Mutating a minibinder against a HAD-like protein

The target is a HAD-like protein from Cunninghamellaceae.

Target sequence: MLDLADIKLVASDLDGTLVTGGYNEAALSERSIGVLKALEKQGVQIVLASGRPPRAMVPVLDLVDLDHPIALCCNGAIVLDHKEKNIKRSFAIEPEHVIKIVSEVKRELGDSVCFGVESGMRFRCEPGYARFRGADNMNHPYDTVASLEEFADEPVEKIVILHTSWHAATLHGHLDQHVFNDASWKDVLHNTYSNPFFIEISATGVSKGATLAQIAQDMSVPREQIIAFGDMPNDIQMLQFAGIGVAMENAEDQVKQAAVHIADTNVNHGVAQILEDMLAQKNKDRLN

Starting binder sequence: MSKEDEVIVLSFYPLFVLKIQGADEKAYEKAAEEKIEELRKKFPKYKSKKGLKKLKKLAKIVKKGVEAGKGDFTVLSEVQKEANS

Folding the sequences together gives this model.
């Protein structure tokens, strides 16, 4: 059905796409790992692109155990070198923009919002944020801040905003309509989400798609030789950039509208099904 | 998970927040009853006695999860699993 023989790069989201199971789990099947490895051995570049910070991406990279993976963390704001265990590239939000964002959102929504920030390998948050996540989701090093101004003390690649009564899509839409729509916000931020619990703010122009485009350019891979998989709004730019953007059946409607193909659900291994077809096409093409 | 199922599961997030913020048993049960009635009006599958029992179980999962120190991701994943059982 899809013509996949000439694909040179596979980019995939994790949660809700390649990863099965509940939120914040690192469950990939041996089926999925196997086909990723087989494609890598045939010269296909594997890019794993997630909202996850580096600390949560490393276990997935260890599990898949690819030779030369590229990992996009924090929605493309961080490129992680898994082999050397360090950050290769990062795209931080300007410090004055960090303060502007948290201050103005707090002014609009008051005590209904709590903030956390990703700063490379470190996480910092308001005490309320940690309380809502609980010990089971805050079982990693973090620091709490005494005031919102402290967030700008270190570079910030991603701001996490949760609302105590609204899910992410509602918070996202409200802020876009009532705060970020003003002209003073032009070129300040990129507002998205990858889960139903909180929104994610990056520096302007930063997305999984924008960073993937930089990687593709560095490798001289035209977008027509790229397939990408995703399920949430933070994947839209990546799906639109790739020559073949694939939304999962479990994806939001707006994400499906950004894609040229719909895969089976993540729990039915929709990514693996398509990648197995790709591998079969590449093998058949070699014989001919 | 369907979009309808996601809406239902996330409808319990306000109860999670209320409990985390220290609501006592009476306040929680009142809020849970109000949310349950809202969902029963909105979704036909919850109008039945079986549907009501399911929604009450979901509210109990939230309360017990918070009392056990579980965070929002864990509690809502458990709600999702029960809603789909």
């Amino acid at each position: 059905m899809l013509d996949l023989a000439d694909i040179k790069l596979v980019a995939s989201d994790l949660d809700g796409t390649l990863v099965t199971g509940g939120y914040n789990e690192a469950a990939l099947s041996e089926r999925s790992i196997g086909v990723l490895k087989a494609l890598e051995k045939q010269g296909v570049q594997i890019v794993l692109a997630s909202g996850r910070p580096p600390r949560a991406m490393v276990p997935v990279l260890d599990l898949v155990d690819l030779d030369h993976p590229i990992a996009l963390c924090c929605n493309g704001a961080i490129v992680l070198d898994h082999k050397e265990k360090n950050i290769k590239r990062s795209f931080a939000i300007e410090p004055e923009h960090v303060i502007k964002i948290v201050s103005e959102v707090k002014r609009e929504l008051g005590d209904s919002v709590c903030f956390g920030v990703e700063s490379g390998m470190r996480f910092r948050c308001e005490p309320g944020y940690a309380r809502f996540r609980g010990a089971d989701n805050m079982n990693h090093p973090y620091d709490t801040v005494a005031s919102l101004e402290e967030f700008a003390d270190e570079p910030v690649e991603k701001i996490v905003i949760l609302h105590t009564s609204w899910h992410a899509a509602t918070l996202h839409g409200h802020l876009d309509q009532h705060v970020f729509n003003d002209a003073s916000w032009k070129d300040v931020l990129h507002n998205t989400y990858s889960n139903p619990f909180f929104i994610e703010i990056s520096a302007t122009g930063v997305s999984k798609g924008a960073t993937l485009a930089q990687i593709a350019q560095d490798m001289s891979v035209p977008r027509e030789q790229i397939i990408a998989f995703g399920d949430m709004p933070n994947d839209i730019q990546m799906l639109q950039f790739a020559g073949i953007g694939v939304a999962m059946e479990n994806a939001e409607d707006q994400v499906k509208q950004a894609a040229v193909h719909i895969a089976d659900t993540n729990v039915n291994h929709g990514v693996a099904q398509i990648l197995e077809d790709m591998l079969a096409q590449k093998n058949k093409d070699r014989l001919n | 998970m369907s979009k309808e199922d996601e809406v239902i599961v996330l409808s319990f997030y306000p109860l999670f927040v209320l409990k985390i913020q220290g609501a006592d048993e009476k306040a929680y049960e009142k809020a849970a009853e109000e949310k349950i009635e809202e969902l029963r009006k909105k979704f036909p599958k919850y109008k039945s006695k079986k549907g009501l029992k399911k929604l009450k179980k979901l509210a109990k999962i939230v309360k017990k999860g918070v009392e056990a120190g579980k965070g929002d991701f864990t509690v809502l994943s458990e709600v999702q699993k029960e809603a789909n059982s």

Every structure and binding outcome described here is a computational prediction, not a measurement.

Can I order P14K/V17K without worrying about losing binding? Both positions lie in binder helix 1, where P14 grazes target T164 and S165, and V17 rests against target F132 and T164.

Result: Yes, binding is predicted to improve, and this variant becomes the parent sequence, on which further mutations are made. K14 has no stable contact. K17 keeps the valine's partners, adds target S165 and hydrogen bonds to the backbone of target H163 and W166. Lysine probably suits this site because its carbon chain can pack while its amine reaches backbone carbonyls.

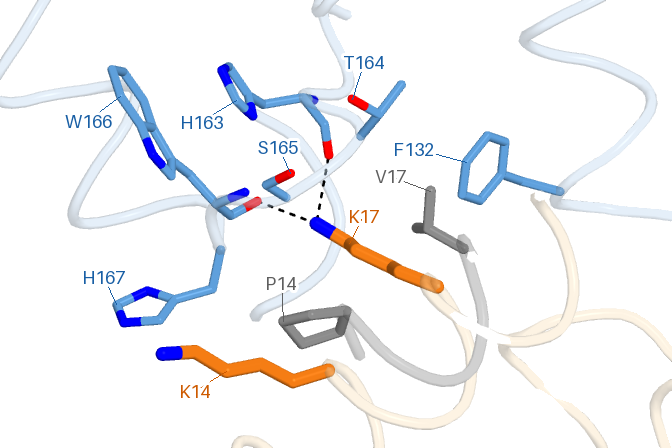
V17K and P14K are shown with old side chains in gray, new ones in orange, and target F132 and H163 through H167 in blue. Dashes in these pictures mark polar contacts in a single prediction; the text follows the consensus of the predictions, so the two can differ.

Is the E6D/K17R variant predicted to bind the target more tightly than the parent sequence? In binder helix 1, E6 sits near the like charge of target E252, while K17 touches target F132 and the stretch from H163 to W166.

Result: No, predicted binding is weaker, and the parent sequence stays. No reliable pose emerges. Arginine's broader tip may not fit where lysine does, although the shorter acid at position 6 could also be responsible.

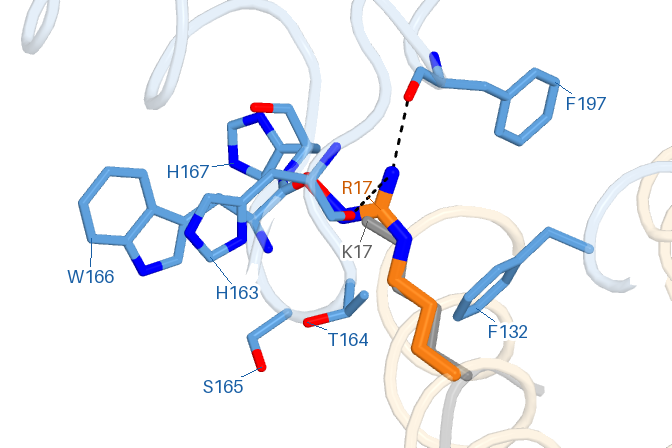
K17R is shown with target F132, H163 through H167, and F197.

What would you expect if F16H/I20V were applied to the binder? F16 and I20, a turn apart on helix 1, both lean on target F132.

Result: Expect weaker binding, so neither mutation is kept. The binder cannot be placed with confidence. A more polar ring and a shorter aliphatic side chain plausibly cover target F132 less well, but their effects cannot be separated.

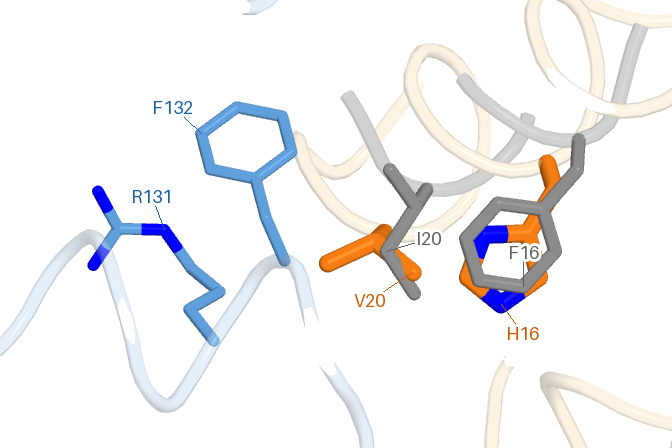
I20V and F16H are shown beside target R131 and F132.

Is complex formation favoured or disfavoured by K17V? Binder K17 lies against target F132, T164 and S165 and hydrogen bonds to the backbone of H163 and W166. The mutation restores the starting valine while leaving binder K14 in place.

Result: Disfavoured in the prediction, with no dependable pose, so K17 stays. This variant isolates position 17 and shows that P14K alone does not reproduce the earlier gain. Valine presumably falls short because its side chain cannot donate hydrogen bonds.

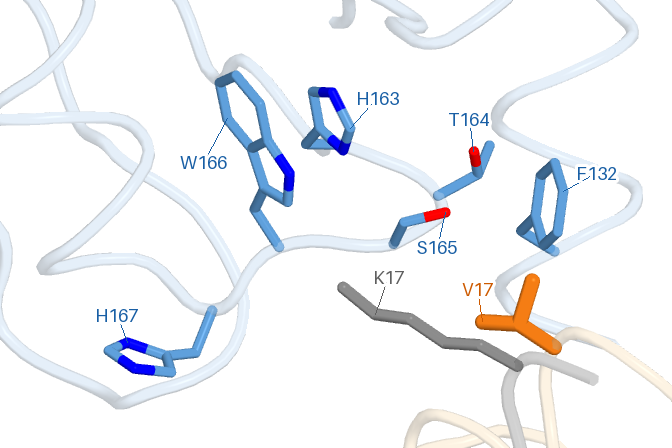
K17V is shown with target F132 and H163 through H167.

Is the F12Y variant expected to be a poorer binder than the parent sequence? F12, in binder helix 1, has no consistent contact with the target.

Result: No, it is predicted to be a better binder, and F12Y is carried forward. Y12 also lacks a consistent contact in this complex, though binder F73 now touches target N137. The contacts do not explain the gain.

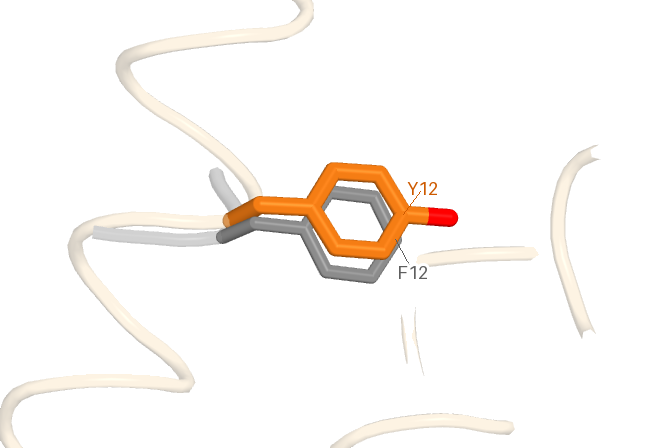
F12Y is shown with no target residue near enough to be drawn.

Can I order F73W/T74K and count on keeping binding? In binder helix 4, F73 nestles among target Y23, N24, N137, F197 and F198, and T74 hydrogen bonds to target D136 and N137.

Result: No, predicted binding drops sharply, and the pair is discarded. There is no trustworthy pose to inspect. Tryptophan may be too bulky for this largely aromatic site, or lysine may be unable to reproduce threonine's short-range hydrogen bonds.

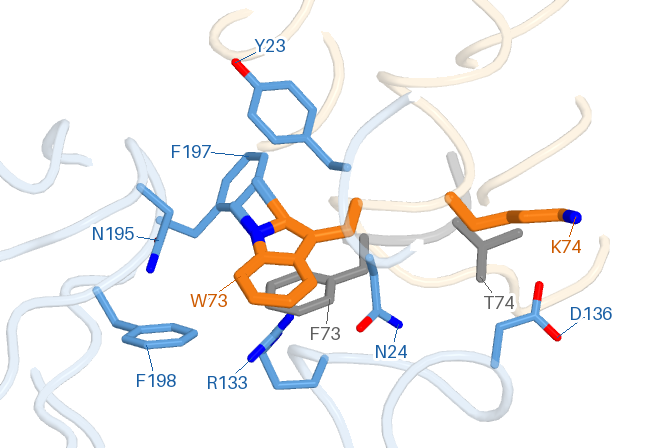
F73W and T74K are shown among target Y23, N24, R133, D136, N195, F197 and F198.

Is the F16L variant predicted to bind more tightly than the parent sequence? At this stage, F16 in binder helix 1 only brushes target F132.

Result: No, predicted binding is far weaker, and the parent sequence is unchanged. The binder finds no convincing position on the target. So light a contact does not account for so large a loss.

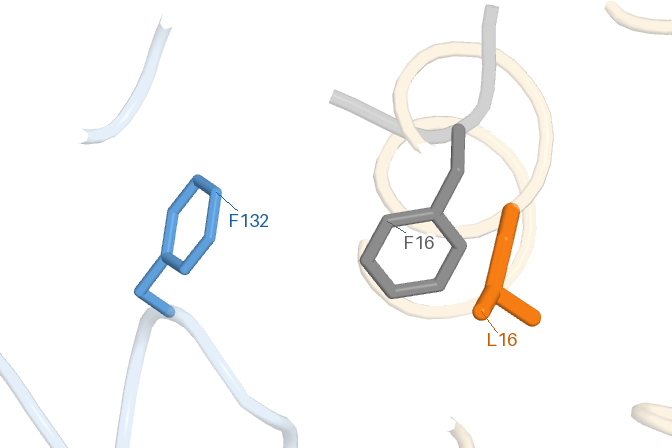
F16L is shown next to target F132.

What would you expect from D72E? In binder helix 4, D72 forms a salt bridge with target R133, touches F197 and shares a backbone-to-backbone hydrogen bond with F132.

Result: Expect much weaker binding, so D72 stays. E72 retains the salt bridge and the target F197 contact and hydrogen bonds to target N137, but the backbone bond disappears and the pose shifts. Binder K17 loses target H163, T164 and S165, while binder K3 and L10 find new partners. Since the charge is unchanged, the extra methylene probably pushes the binder out of register.

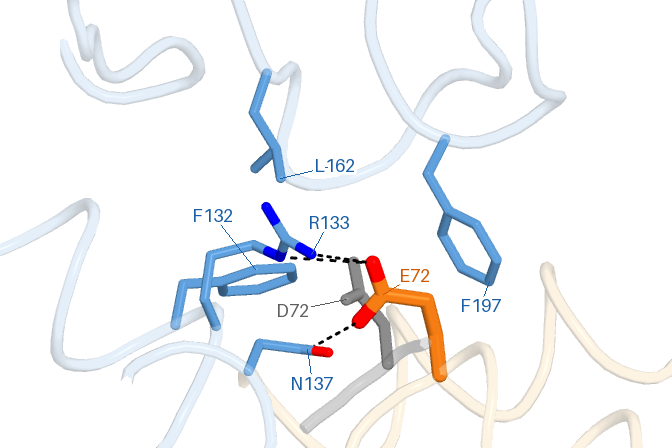
D72E is shown with target F132, R133, N137, L162 and F197.

Is complex formation favoured or disfavoured by Y13F/K35M? Y13 in binder helix 1 lies against target H167 and F197, whereas K35 in binder helix 2 has no lasting target contact.

Result: Favoured, according to the prediction, and both mutations join the parent sequence. F13 keeps target F197 and exchanges H167 for T164, S165 and W166, while M35 has no regular partner. Binder M1 and V9 gain target P196, although binder K17 gives up its bonds to target H163 and W166. Removing the hydroxyl may let the ring settle against the target loop, but a contribution from K35M cannot be excluded.

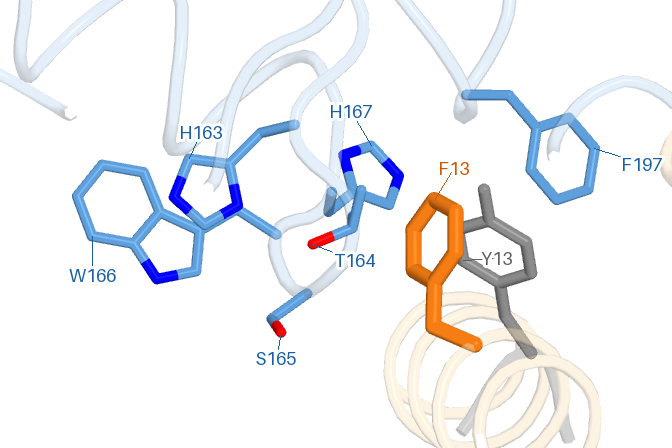
Y13F is shown with target H163 through H167 and F197, the old binder overlaid on the new pose.

Is the L76Y variant expected to be a poorer binder than the parent sequence? L76, in binder helix 4, sits against target loop residues P196 and F197.

Result: Yes, it is modelled as a poorer binder, and L76 is retained. Y76 keeps these partners and reaches target Y23. Other contacts rearrange, with binder M1, V9 and F13 losing target P196, F197 and T164, respectively. The larger ring may disturb the seating of helix 1.

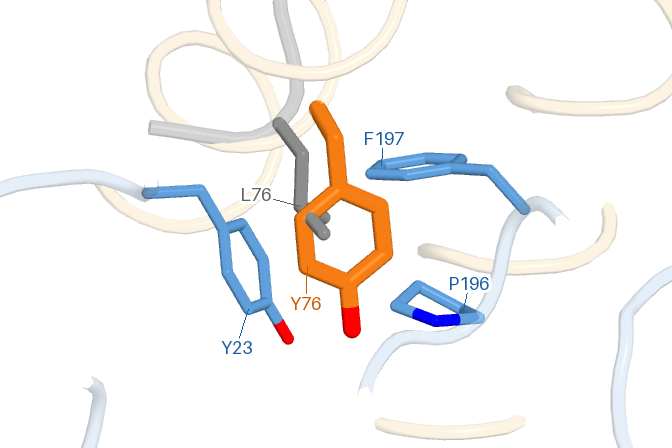
L76Y is shown beside target Y23, P196 and F197.

Can I order F13L/G71Y without risking binding? Binder F13 touches target T164, S165, W166 and F197. G71, in the binder loop just before helix 4, hydrogen bonds through its backbone to target D136.

Result: No, binding is predicted to fall steeply, and neither mutation is adopted. The arrangement of the complex is uncertain. Leucine may cover less surface than the ring, or the loop may need glycine's small size and backbone freedom.

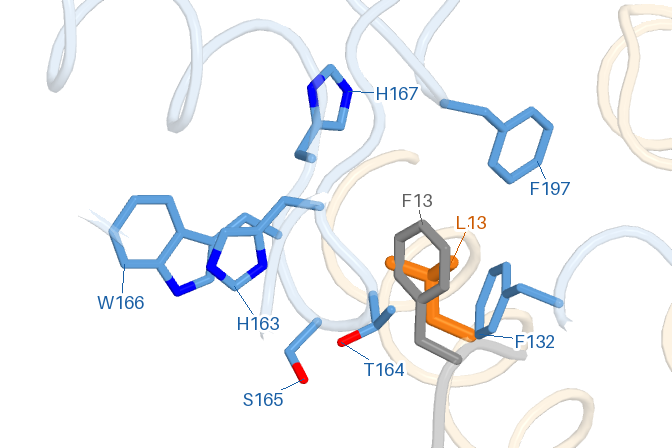
F13L is shown with target F132, H163 through H167, and F197.

Is the E6K/D72T variant predicted to bind more tightly than the parent sequence? Binder E6 now touches target H167. Binder D72 holds its salt bridge with target R133, contacts F197 and hydrogen bonds to N137.

Result: No, computed binding is far weaker, with no credible pose, and the parent sequence stands. Threonine cannot form the salt bridge, which is a plausible cause, though the charge reversal at position 6 may contribute.

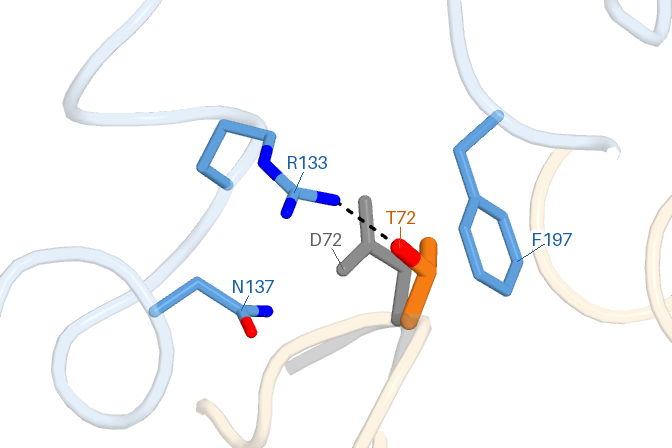
D72T is shown with target R133, N137 and F197.

What would you expect if K81R were applied to the binder? K81 lies in helix 4 and has no persistent target contact.

Result: Expect weaker binding, so K81 stays. R81 forms a salt bridge with target E25, but binder M1 and V9 lose target P196, binder F13 loses target T164, and binder E6 approaches the like charge of target E252. The new ion pair may come at the expense of packing elsewhere.

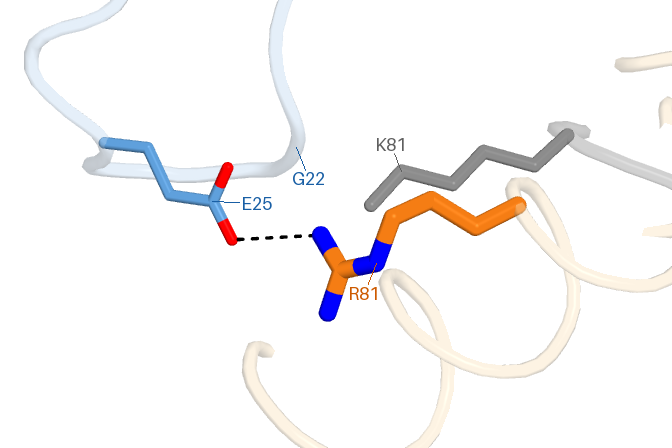
K81R is shown near target G22 and E25.

Is complex formation favoured or disfavoured by F16L in the present parent sequence? Binder F16 now rests on target R131 and F132.

Result: Favoured in this prediction, and F16L is carried forward. L16 touches only target F132, and binder D72 gains a backbone-to-backbone hydrogen bond with target R133. The same mutation was strongly disfavoured before Y13F/K35M, so its effect depends on the surrounding sequence. Perhaps a smaller side chain helps only once F13 has changed how helix 1 sits.

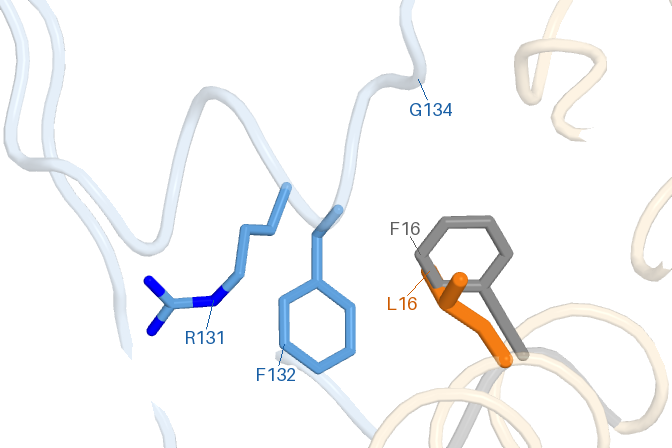
F16L is shown with target R131, F132 and G134.

Is the L10Y variant expected to be a poorer binder than the parent sequence? L10, in binder helix 1, contacts target W166.

Result: No, it is predicted to bind better, and it becomes the parent sequence. Y10 has no stable target contact, while binder M1 gains target A169. These changes offer no clear reason for the improvement.

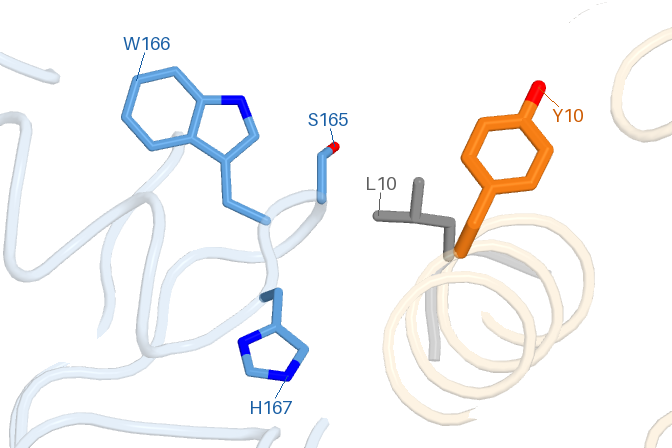
L10Y is shown with target S165, W166 and H167.

Can I order L76Y/Q80M without worrying about losing binding? In binder helix 4, L76 now meets target Y23, P196 and F197, and Q80 has no regular target partner.

Result: No, predicted binding drops greatly, and the pair is set aside. Y76 keeps target P196 and F197 but loses Y23, and M80 makes no lasting contact. The pose shifts, with target H167 passing from binder M1 and V9 to Y10 and F13. L76Y was also unfavourable alone, so its bulk is a likely cause, though Q80M may add to the loss.

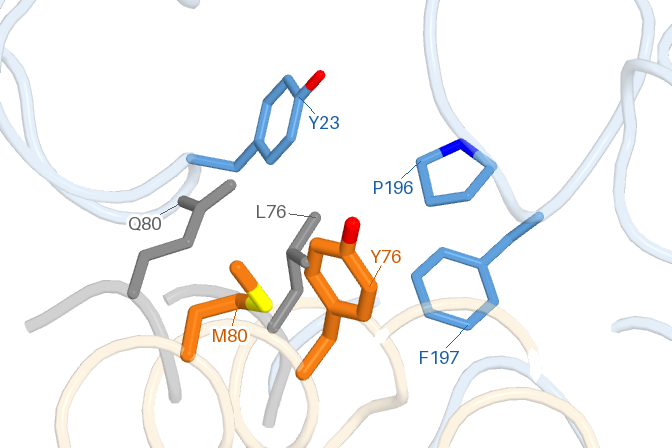
L76Y and Q80M are shown with target Y23, P196 and F197.

Is the K17Y/F73L variant predicted to bind more tightly than the parent sequence? Binder K17 lies against target F132 and T164 and hydrogen bonds to S165 and the T164 backbone. Binder F73 contacts target Y23, R133, N195, F197 and F198.

Result: No, modelled binding is far weaker, and the parent sequence is kept. No well-defined complex appears. Replacing the flexible amine and removing the aromatic ring may weaken the hold of both helices, but neither mutation is isolated here.

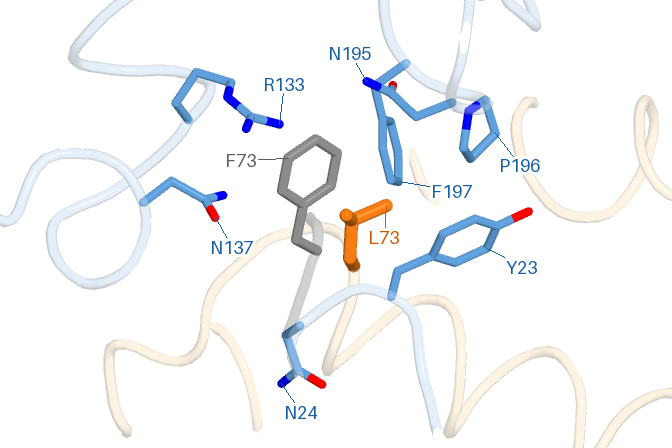
F73L is shown among target Y23, N24, R133, N137 and N195 through F197.

The best design overall carries L10Y/F12Y/Y13F/P14K/F16L/V17K/K35M. It is predicted to bind far better than the starting binder, through a confidently modelled interface.

Final binder sequence: MSKEDEVIVYSYFKLLKLKIQGADEKAYEKAAEEMIEELRKKFPKYKSKKGLKKLKKLAKIVKKGVEAGKGDFTVLSEVQKEANS

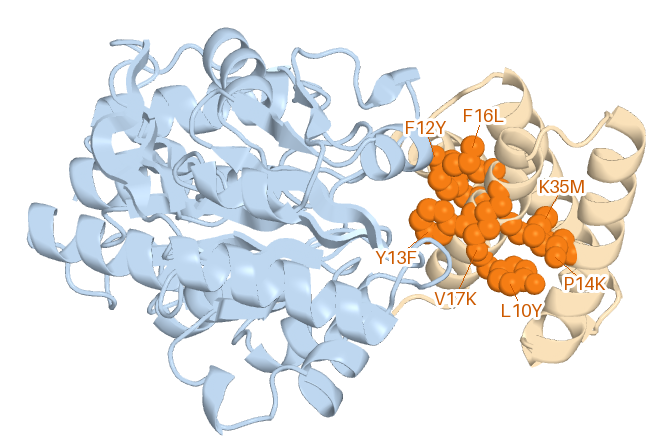
The whole final complex is shown with the target in pale blue, the binder in pale orange, and side chains that differ from the start as orange spheres.

For this target, the predictions favour nonpolar packing around its F132, P196 and F197, bordered by well-placed polar groups. On binder helix 1, that means phenylalanine at 13 spanning target F132, the T164 loop and F197, and lysine at 17 hydrogen bonding to that loop. The aliphatic binder residues L16 and I20 cover target F132, and binder V9 covers target P196 and F197, though leucine at 16 is favoured only after Y13F/K35M. Tyrosines at 10 and 12 also help for less obvious reasons, with Y12 reaching target F197 and the F132 backbone in the final complex.

Around binder helix 4, the predictions favour the starting residues: a short acid at 72 for target R133, phenylalanine at 73 among target Y23, F197 and F198, glycine at 71 and threonine at 74 for target D136, and a compact leucine at 76. They argue against valine at 17, glutamate at 72, tyrosine at 76 and arginine at 81, while the evidence at 20, 71, 73 and 74 comes only from paired mutations. Above all, they discourage larger side chains on helix 4 that gain a local contact while disturbing those of helix 1.